The target, a CopG family ribbon-helix-helix protein from Sporolituus thermophilus, had this sequence: MEEKVSFRVTAEQKNRLMRLADLTNKSLSDYARDAALSFSTNCDSDFAKIEKITNDILADIIYIKKFQYVVTRLALFIVNEYTKDSKKTMEYFHEILADANEKFDEKGE

The starting design, a 69-residue minibinder, had this one: MSSSERFIAELKKALHQFKIQAYALQTLRRHPEKDGHYKSAEKARRLIGALNRMIRRIERRIAELEAAS

Computed backbone of the complex, before any changes:
Amino acid sequence: MEEKVSFRVTAEQKNRLMRLADLTNKSLSDYARDAALSFSTNCDSDFAKIEKITNDILADIIYIKKFQYVVTRLALFIVNEYTKDSKKTMEYFHEILADANEKFDEKGE
Amino acid sequence: MSSSERFIAELKKALHQFKIQAYALQTLRRHPEKDGHYKSAEKARRLIGALNRMIRRIERRIAELEAAS
Repeated sequence: MEEKVSFRVTAEQKNRLMRLADLTNKSLSDYARDAALSFSTNCDSDFAKIEKITNDILADIIYIKKFQYVVTRLALFIVNEYTKDSKKTMEYFHEILADANEKFDEKGE
Repeated sequence: MSSSERFIAELKKALHQFKIQAYALQTLRRHPEKDGHYKSAEKARRLIGALNRMIRRIERRIAELEAAS
């Protein structure tokens, strides 16, 4: 069962479509239908790809922020097991971070 | 700055911080410990492992974004 779709074009547009249809060995109607469906499919697919990429990046950023918080808390917990003093824990944690920063920059950071 | 460039900058900042933290945690593994501290050194080793996995994930994501730009 077939339905009909029609639209108006200028004479120049019609001639261009006819030439393109001829170059591809298609009728004008077949060429126009295939082009319209291909454009719609590609646009929808491109929008879906952009949306997925954006969501994946946002999920990564959120995950990284949560990871930063958890890692820092665990690192402090481990340091506290060594020092057993909350004040010394903060001092030692900052010392090892400062040392790491210096040595990391020395290696061409 | 485009949104892609902004995301890459954020990822590189996080990458640098995680590398520093991983390096710093190696200090906890190097210190000699007597009875009872083997568990703390093992915790440090596991945390370094998690940091290294996150570092690799971020590096991959940066490469993907740079290739797409």

The site was a long helical surface of the target, largely nonpolar from Ile57 through Phe67 to Tyr82 and continuing from Ile96 to Phe104. The binder laid two helices against it, with salt bridges to target Asp60 and Glu81. All structures and binding effects described here were computed, and none was tested experimentally. Each variant was made from and compared with the best design so far, called the reference.

Variant 1 combined His16Arg, Ile20Val and Gln21Leu in the binder's first helix, and predicted binding was improved. Where histidine had only grazed the target, the longer, positively charged Arg16 hydrogen-bonded to Asn101 and paired with Asp105. Val20 kept isoleucine's contacts, while Leu21 exchanged a hydrogen bond to target Thr72 for nonpolar packing on Val71 and Phe93. Either the charge pairing or the packing may have helped. All three edits were carried forward in the new reference.

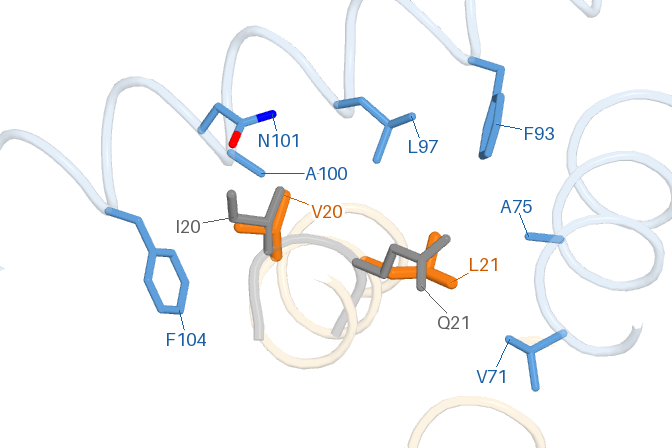
Ile20Val and Gln21Leu, with old side chains in gray, new ones in orange, and target residues including Val71, Phe93 and Phe104 in blue. Dashes in these pictures mark polar contacts in a single prediction; some don't hold up in repeat predictions, and the text doesn't count them.

Variant 2, with Tyr23Arg, Leu51Ala and Leu65Arg, had reduced predicted binding. In the second helix, Ala51 was too short to reach target Phe67 and Val71 as leucine had, although Arg65 still lay against Ile57. Arg23 lacked tyrosine's contact with target Phe104. The loss of nonpolar packing was a plausible cause.

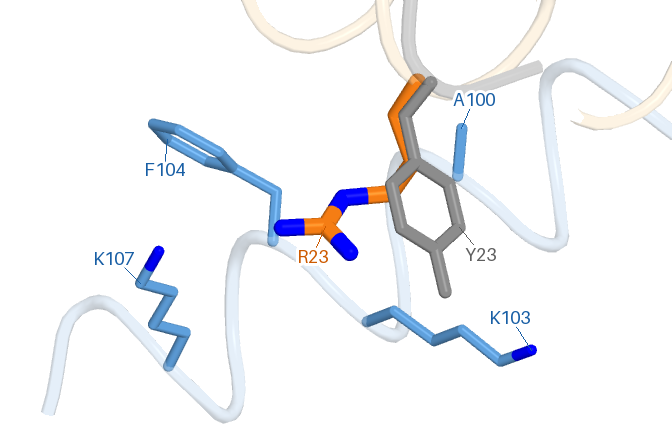
Tyr23Arg beside target Ala100, Lys103 and Phe104.

Phe7Tyr, Leu25Lys and Leu28Asp made up variant 3 and were predicted to be severely damaging. The binder could not be placed reliably, so its new contacts were unknown. Phe7 had rested on target Ile57 and Ile61, Leu25 on Ala75, and Leu28 on Ile78, Tyr82 and Tyr92. Burying charges in place of the leucines was probably costly.

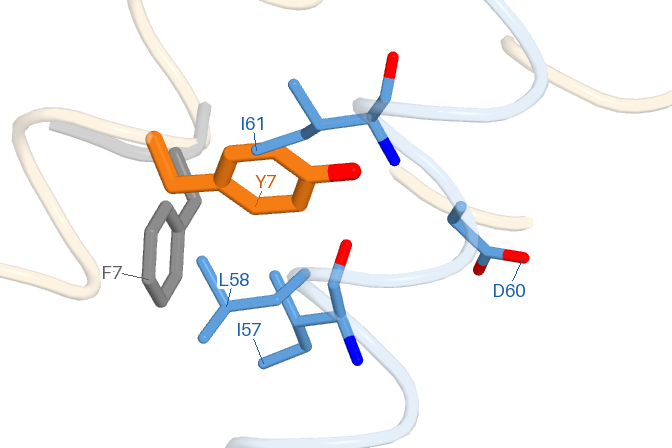
Phe7Tyr, overlaid on the reference pose, near target Ile57, Leu58 and Ile61.

In variant 4, Phe18Ile, Ala44Glu and Leu51Tyr greatly reduced predicted binding and left no trustworthy model of the complex. Binder Phe18 and Leu51 had converged on target Phe67 from separate helices, and reshaping both may have spoiled that fit. Glu44 also put a charge where alanine had brushed the target's nonpolar Ile78.

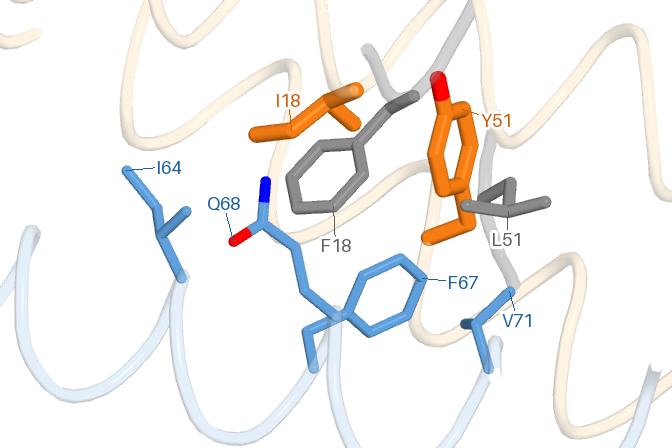
Phe18Ile and Leu51Tyr with target Ile64, Phe67, Gln68 and Val71.

Variant 5 introduced Lys19Arg, Leu25Phe and Ala50Val, a set predicted to be damaging. Arg19 stayed on target Phe104, Val50 moved into closer contact with Phe67, and Phe25 reached beyond Ala75 to Ile78, Val79 and Phe93. However, binder Leu21 lost target Val71 and Ala24 lost Leu97, suggesting that the added bulk displaced existing packing.

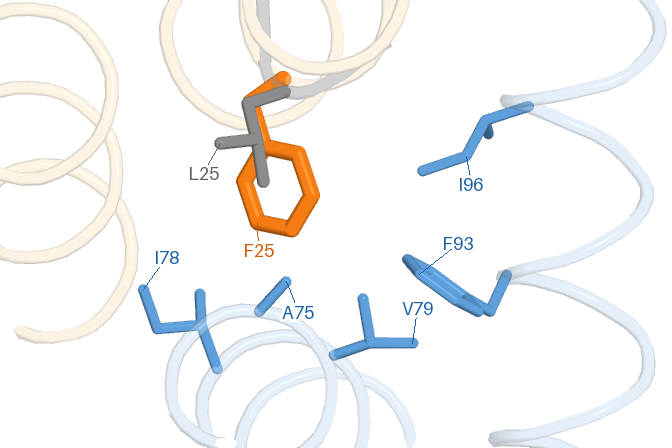
Leu25Phe among target Ala75, Ile78, Val79 and Phe93.

With Phe18Thr, Tyr23Gln and Ser40Phe in variant 6, predicted binding was reduced. Thr18 hydrogen-bonded to target Gln68 but gave up the ring's packing on Ile64 and Phe67. Gln23 retained target Ala100 while losing Lys103 and Phe104. New contacts from Phe40 to target Ile78, Glu81 and Tyr82 apparently did not compensate.

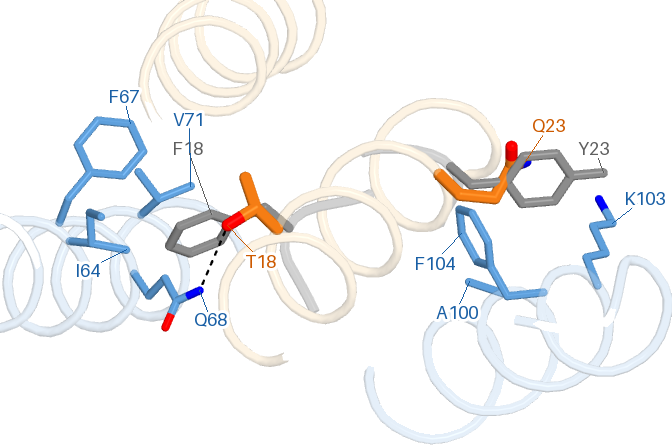
Tyr23Gln and Phe18Thr with target Phe67, Gln68, Ala100 and Phe104.

Variant 7 carried Phe18Met, Ala24Trp and Ala44Ile, which were predicted to be strongly damaging. Met18 preserved phenylalanine's partners, and Ile44 met target Ile78. Ala24 had fitted against target Ile96 and Leu97, whereas tryptophan lay against Ala75, Phe93 and Ile96. Its bulk may have shifted the first helix, since binder Arg16 lost its hydrogen bond to target Asn101 and Lys19 left Phe104.

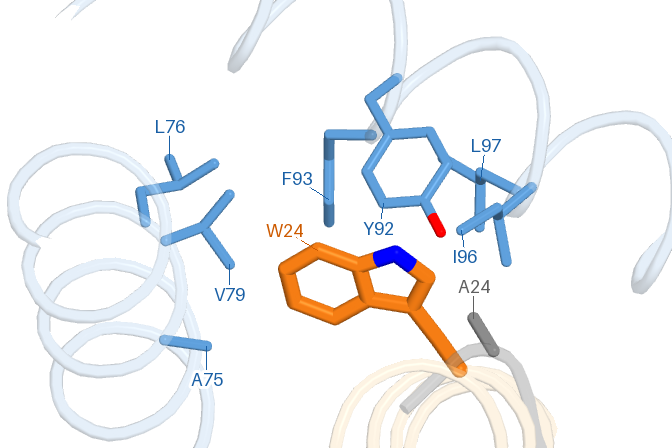
Ala24Trp near target Ala75, Phe93, Ile96 and Leu97.

Variant 8 joined His37Phe, in the binder's loop, to Ser40Thr and Leu47His, and predicted binding was sharply reduced. No dependable bound arrangement emerged. Leu47 had occupied a hydrophobic patch formed by target Val71, Leu74, Ala75 and Ile78, which a polar histidine probably suited poorly. The other edits, both near target Tyr82, could have contributed.

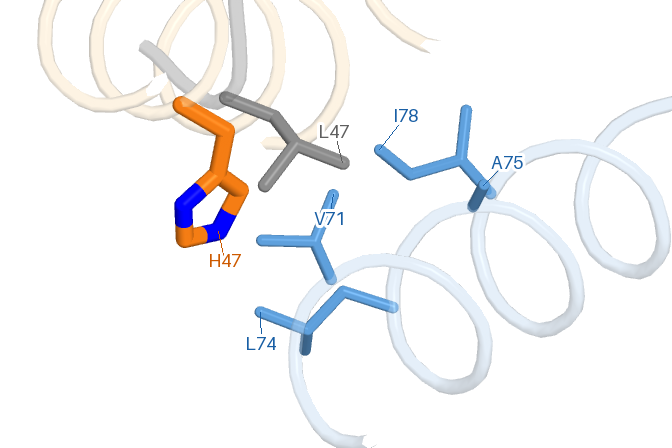
Leu47His with target Val71, Leu74, Ala75 and Ile78.

The edits of variant 9, Ala24Met, His31Met and Ser40Met, were predicted to be highly damaging. Met24 traded target Leu97 for Phe93, and Met31 found no stable partner. Met40 settled on target Ile78, Glu81 and Tyr82, but binder Lys43 and Leu47 lost packing on Glu81 and Ile78, respectively. Long side chains may have crowded positions suited to small ones.

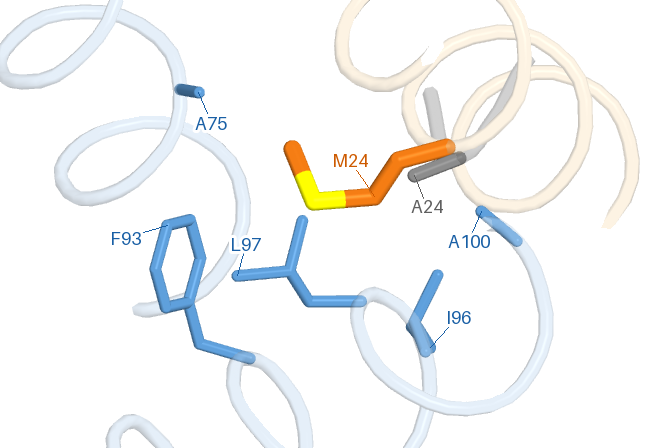
Ala24Met beside target Phe93, Ile96 and Leu97.

Variant 10 contained Leu21Phe, His31Ile and Arg61Ile, and its predicted binding was greatly reduced. Ile61 still touched target Asp60 but could not replace arginine's salt bridge. Phe21 gained target Thr72 and Leu97 while losing Phe93, and Ile31 met Tyr82. Binder Ala24 and Leu28 meanwhile lost Leu97 and Tyr82, so displaced neighbors may have compounded the missing charge pair.

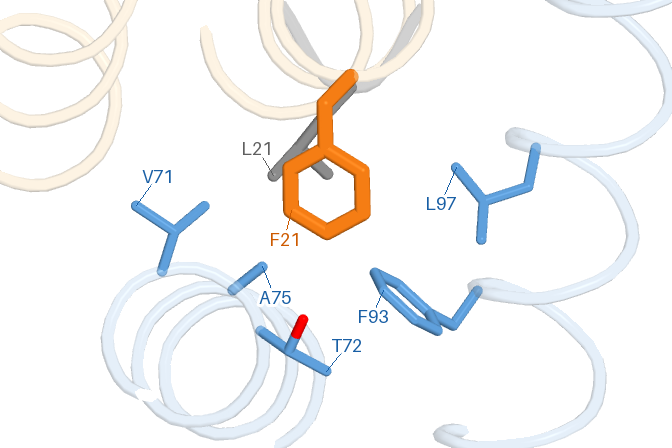
Leu21Phe among target Val71, Thr72, Phe93 and Leu97.

Phe18Met, Leu28Met and Ser40Tyr, combined in variant 11, were predicted to be damaging. Met18 no longer reached target Ile64, and Met28 exchanged Tyr82 for Val79. Tyr40 leaned on target Glu81 and Tyr82, while binder Lys43 lost its packing on Glu81, as it had alongside the other large replacements for Ser40.

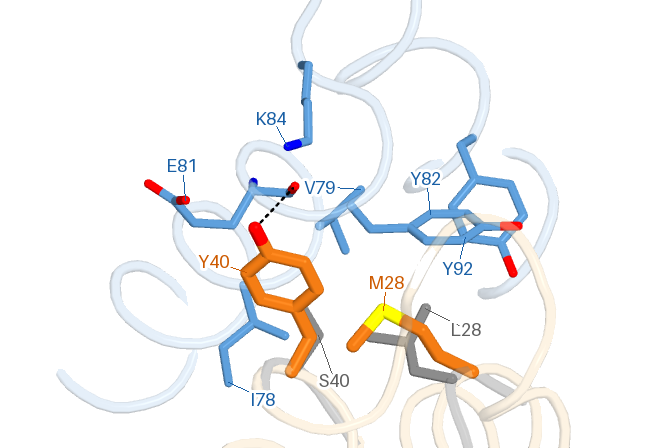
Leu28Met and Ser40Tyr near target Ile78, Val79, Glu81 and Tyr82.

In variant 12, Phe7Thr, Leu21Phe and Arg57Tyr reduced predicted binding. The smaller Thr7 kept target Ile57 but lost Ile61. Tyr57 replaced the salt bridge to target Asp60 with a hydrogen bond and lost contact with Tyr63. These losses may have outweighed any benefit from Phe21, which added target Thr72 and Leu97 to leucine's partners.

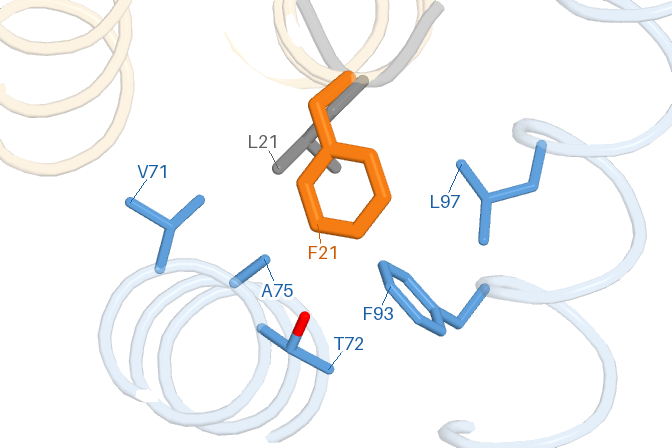
Leu21Phe with target Val71, Thr72, Ala75, Phe93 and Leu97.

Variant 13 brought together Phe7Asp, Glu10Trp and Val20Tyr, and the combination was predicted to be severely damaging. Trp10 spread over target Ile61, Ile64 and Lys65, but Asp7 set a charge against nonpolar Ile57. Tyr20 kept valine's partners, yet nearby Arg16 lost its bonds to target Asn101 and Asp105, perhaps because the ring obstructed it.

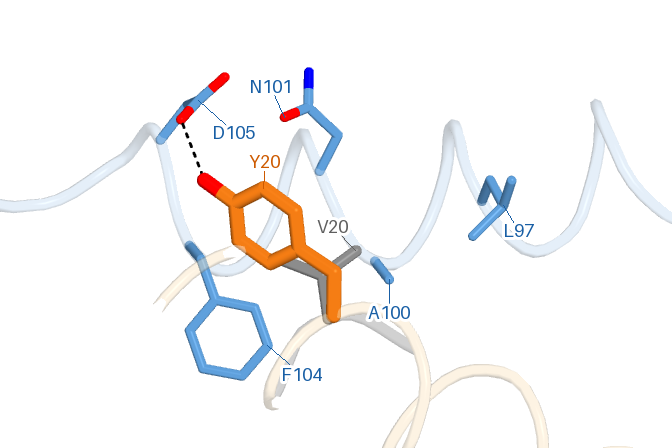
Val20Tyr beside target Ala100, Asn101, Phe104 and Asp105.

Variant 14, with Phe18His, Tyr23His and Arg61Lys, left predicted binding essentially unchanged. The histidine rings preserved much of the aromatic packing, His18 on target Phe67 and Gln68 and His23 on Ala100 and Lys103. Lys61 maintained the salt bridge to target Asp60. Conserving ring shape and charge seemed to suffice, but the edits were not kept.

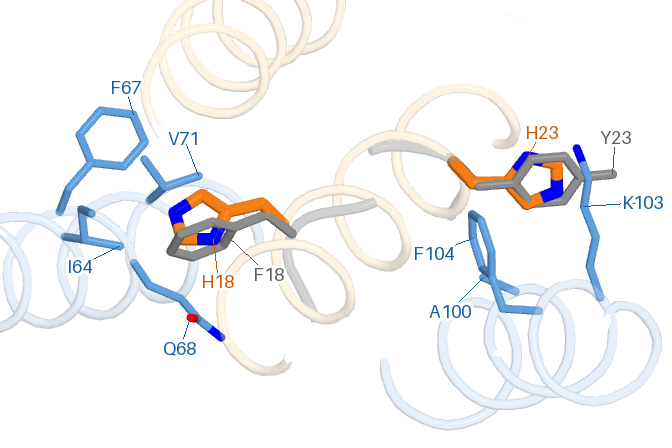
Phe18His and Tyr23His with target Phe67, Gln68, Ala100 and Lys103.

For variant 15, Leu21Tyr, Ala44Val and Arg57Ala were predicted to be strongly damaging. Ala57 gave up both the salt bridge to target Asp60 and the packing on Tyr63. Tyr21 hydrogen-bonded to target Thr72 and Val44 reached Ile78, but binder Leu25 lost Ala75 and Leu47 lost Ile78. The new contacts again appeared to come at the expense of established ones.

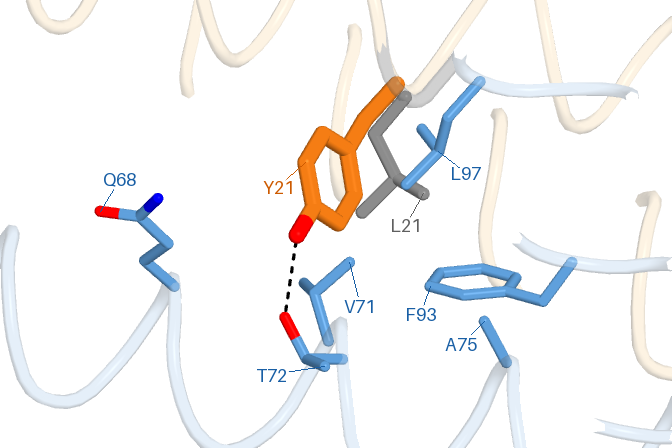
Leu21Tyr among target Val71, Thr72, Phe93 and Leu97.

Variant 16 carried Phe18Leu, Leu21Ala and His37Phe, and predicted binding was greatly reduced. The binder's position became too uncertain to assign contacts. Smaller side chains probably removed packing that Phe18 had supplied around target Phe67, and Leu21 on Val71 and Phe93. His37Phe, also present in variant 8, could not be excluded as a cause.

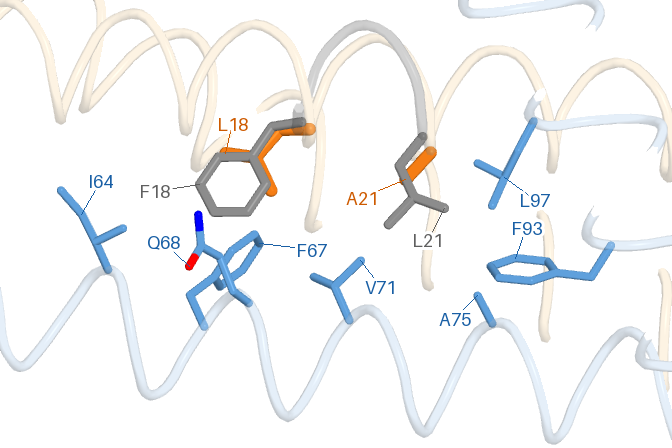
Phe18Leu and Leu21Ala with target Ile64, Phe67, Val71 and Phe93.

Variant 17 introduced Ala14Leu, Phe18Thr and His31Asp, a set predicted to be advantageous. Alanine had scarcely reached target Ile64, whereas Leu14 lay against Ile61, Ile64 and Lys65, with a backbone hydrogen bond to Gln68. Thr18 also hydrogen-bonded to Gln68. At the far end of that helix, Asp31 rested on target Tyr82 and hydrogen-bonded to Tyr92. Binder Glu10 gained a salt bridge to target Lys65, although Leu21 slipped away from Phe93.

Phe18Thr had also appeared in variant 6, with the opposite outcome, so the accompanying edits mattered. Leu14 may have covered the surface around target Ile64 that the ring vacated. All three edits passed into the new reference.

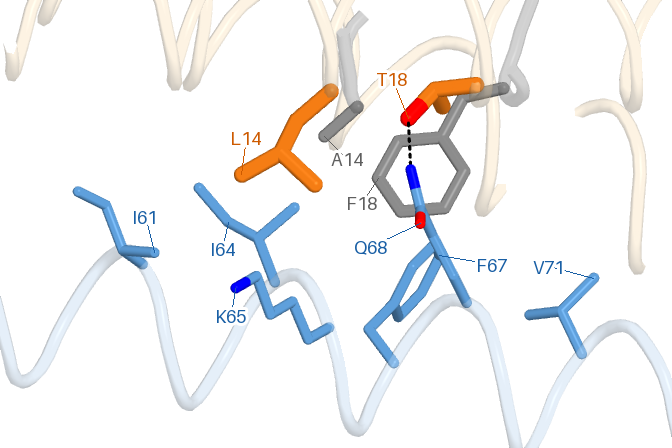
Ala14Leu and Phe18Thr near target Ile61, Ile64, Lys65 and Gln68.

With Phe7Tyr, Leu21Phe and Leu28Met in variant 18, predicted binding was reduced. Tyr7 added target Ile61, and Phe21 packed more extensively than leucine had. Met28 kept target Val79 but moved from Ile78 and Tyr92 to Phe93 and Ile96. Binder Ala24 also lost target Leu97 and Leu47 lost Ile78, so poorer coverage of Ile78 was one possible explanation.

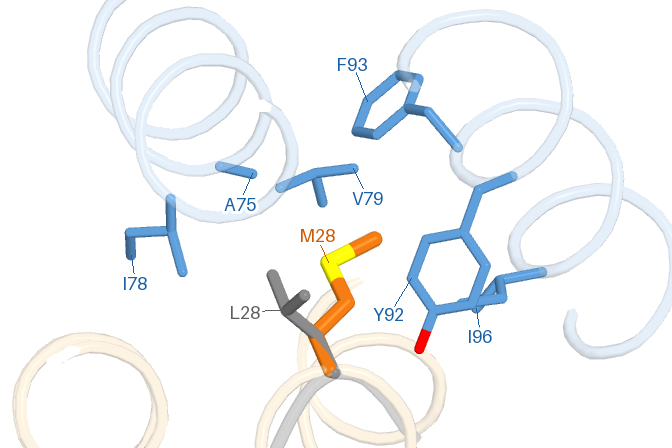
Leu28Met among target Ile78, Val79, Tyr92, Phe93 and Ile96.

Pro32Ala, His37Ala and Arg61Lys formed variant 19 and were predicted to be tolerated, with binding about unchanged. Both alanines stayed against target Tyr82, and Lys61 again conserved the salt bridge to Asp60. Neither the proline nor the histidine therefore seemed essential. The reference was retained.

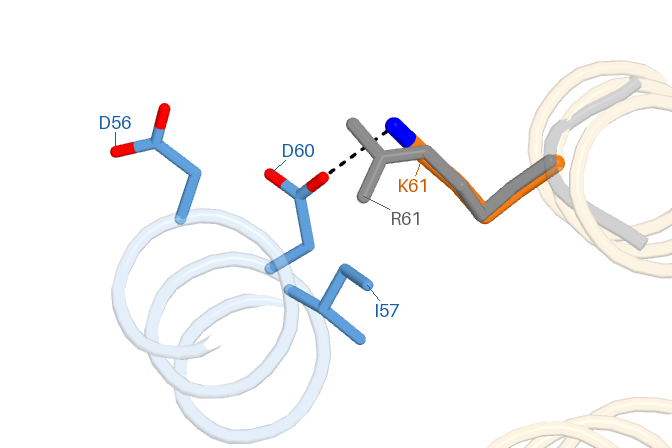
Arg61Lys beside target Asp56, Ile57 and Asp60.

The best design overall was variant 17, whose predicted binding was greatly improved over the start and whose interface was modeled with confidence. It carried Ala14Leu, His16Arg, Phe18Thr, Ile20Val, Gln21Leu and His31Asp, giving this sequence: MSSSERFIAELKKLLRQTKVLAYALQTLRRDPEKDGHYKSAEKARRLIGALNRMIRRIERRIAELEAAS

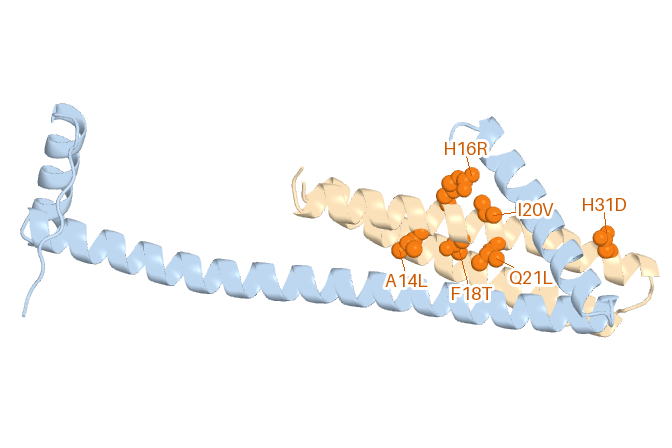
The final complex, with the target in pale blue, the binder in pale orange and side chains that differ from the start as orange spheres.

Against this target, the predictions favored a continuous, moderately sized nonpolar face supported by polar partners, although the grouped edits left each position's role an inference. On the binder's first helix, that meant Phe7 against target Ile57, Leu14 against Ile61 and Ile64, and Leu28 against Ile78, Val79 and Tyr92. Compact Val20 and Ala24 suited the target's stretch from Ile96 to Phe104, with leucines kept at binder positions 21 and 25. On the second helix, Leu47, Leu51 and Met54 covered the target from Tyr63 to Ile78. The favored polar pairs joined binder Arg16 to target Asn101 and Asp105, Glu10 to Lys65, Asp31 to Tyr92 and, alongside Leu14, Thr18 to Gln68. Binder Lys43 met target Glu81, and positive charges at binder positions 57 and 61 met Asp60, with either lysine or arginine serving at 61.

The predictions disfavored variants that put charged or strongly polar groups at binder positions 7, 25, 28 or 47, removed a salt bridge to target Asp60, or cut Leu21 or Leu51 down to alanine. They also disfavored those with bulky replacements at binder positions 20, 21, 24, 25 or 40, where a larger side chain often gained contacts while its neighbors lost theirs.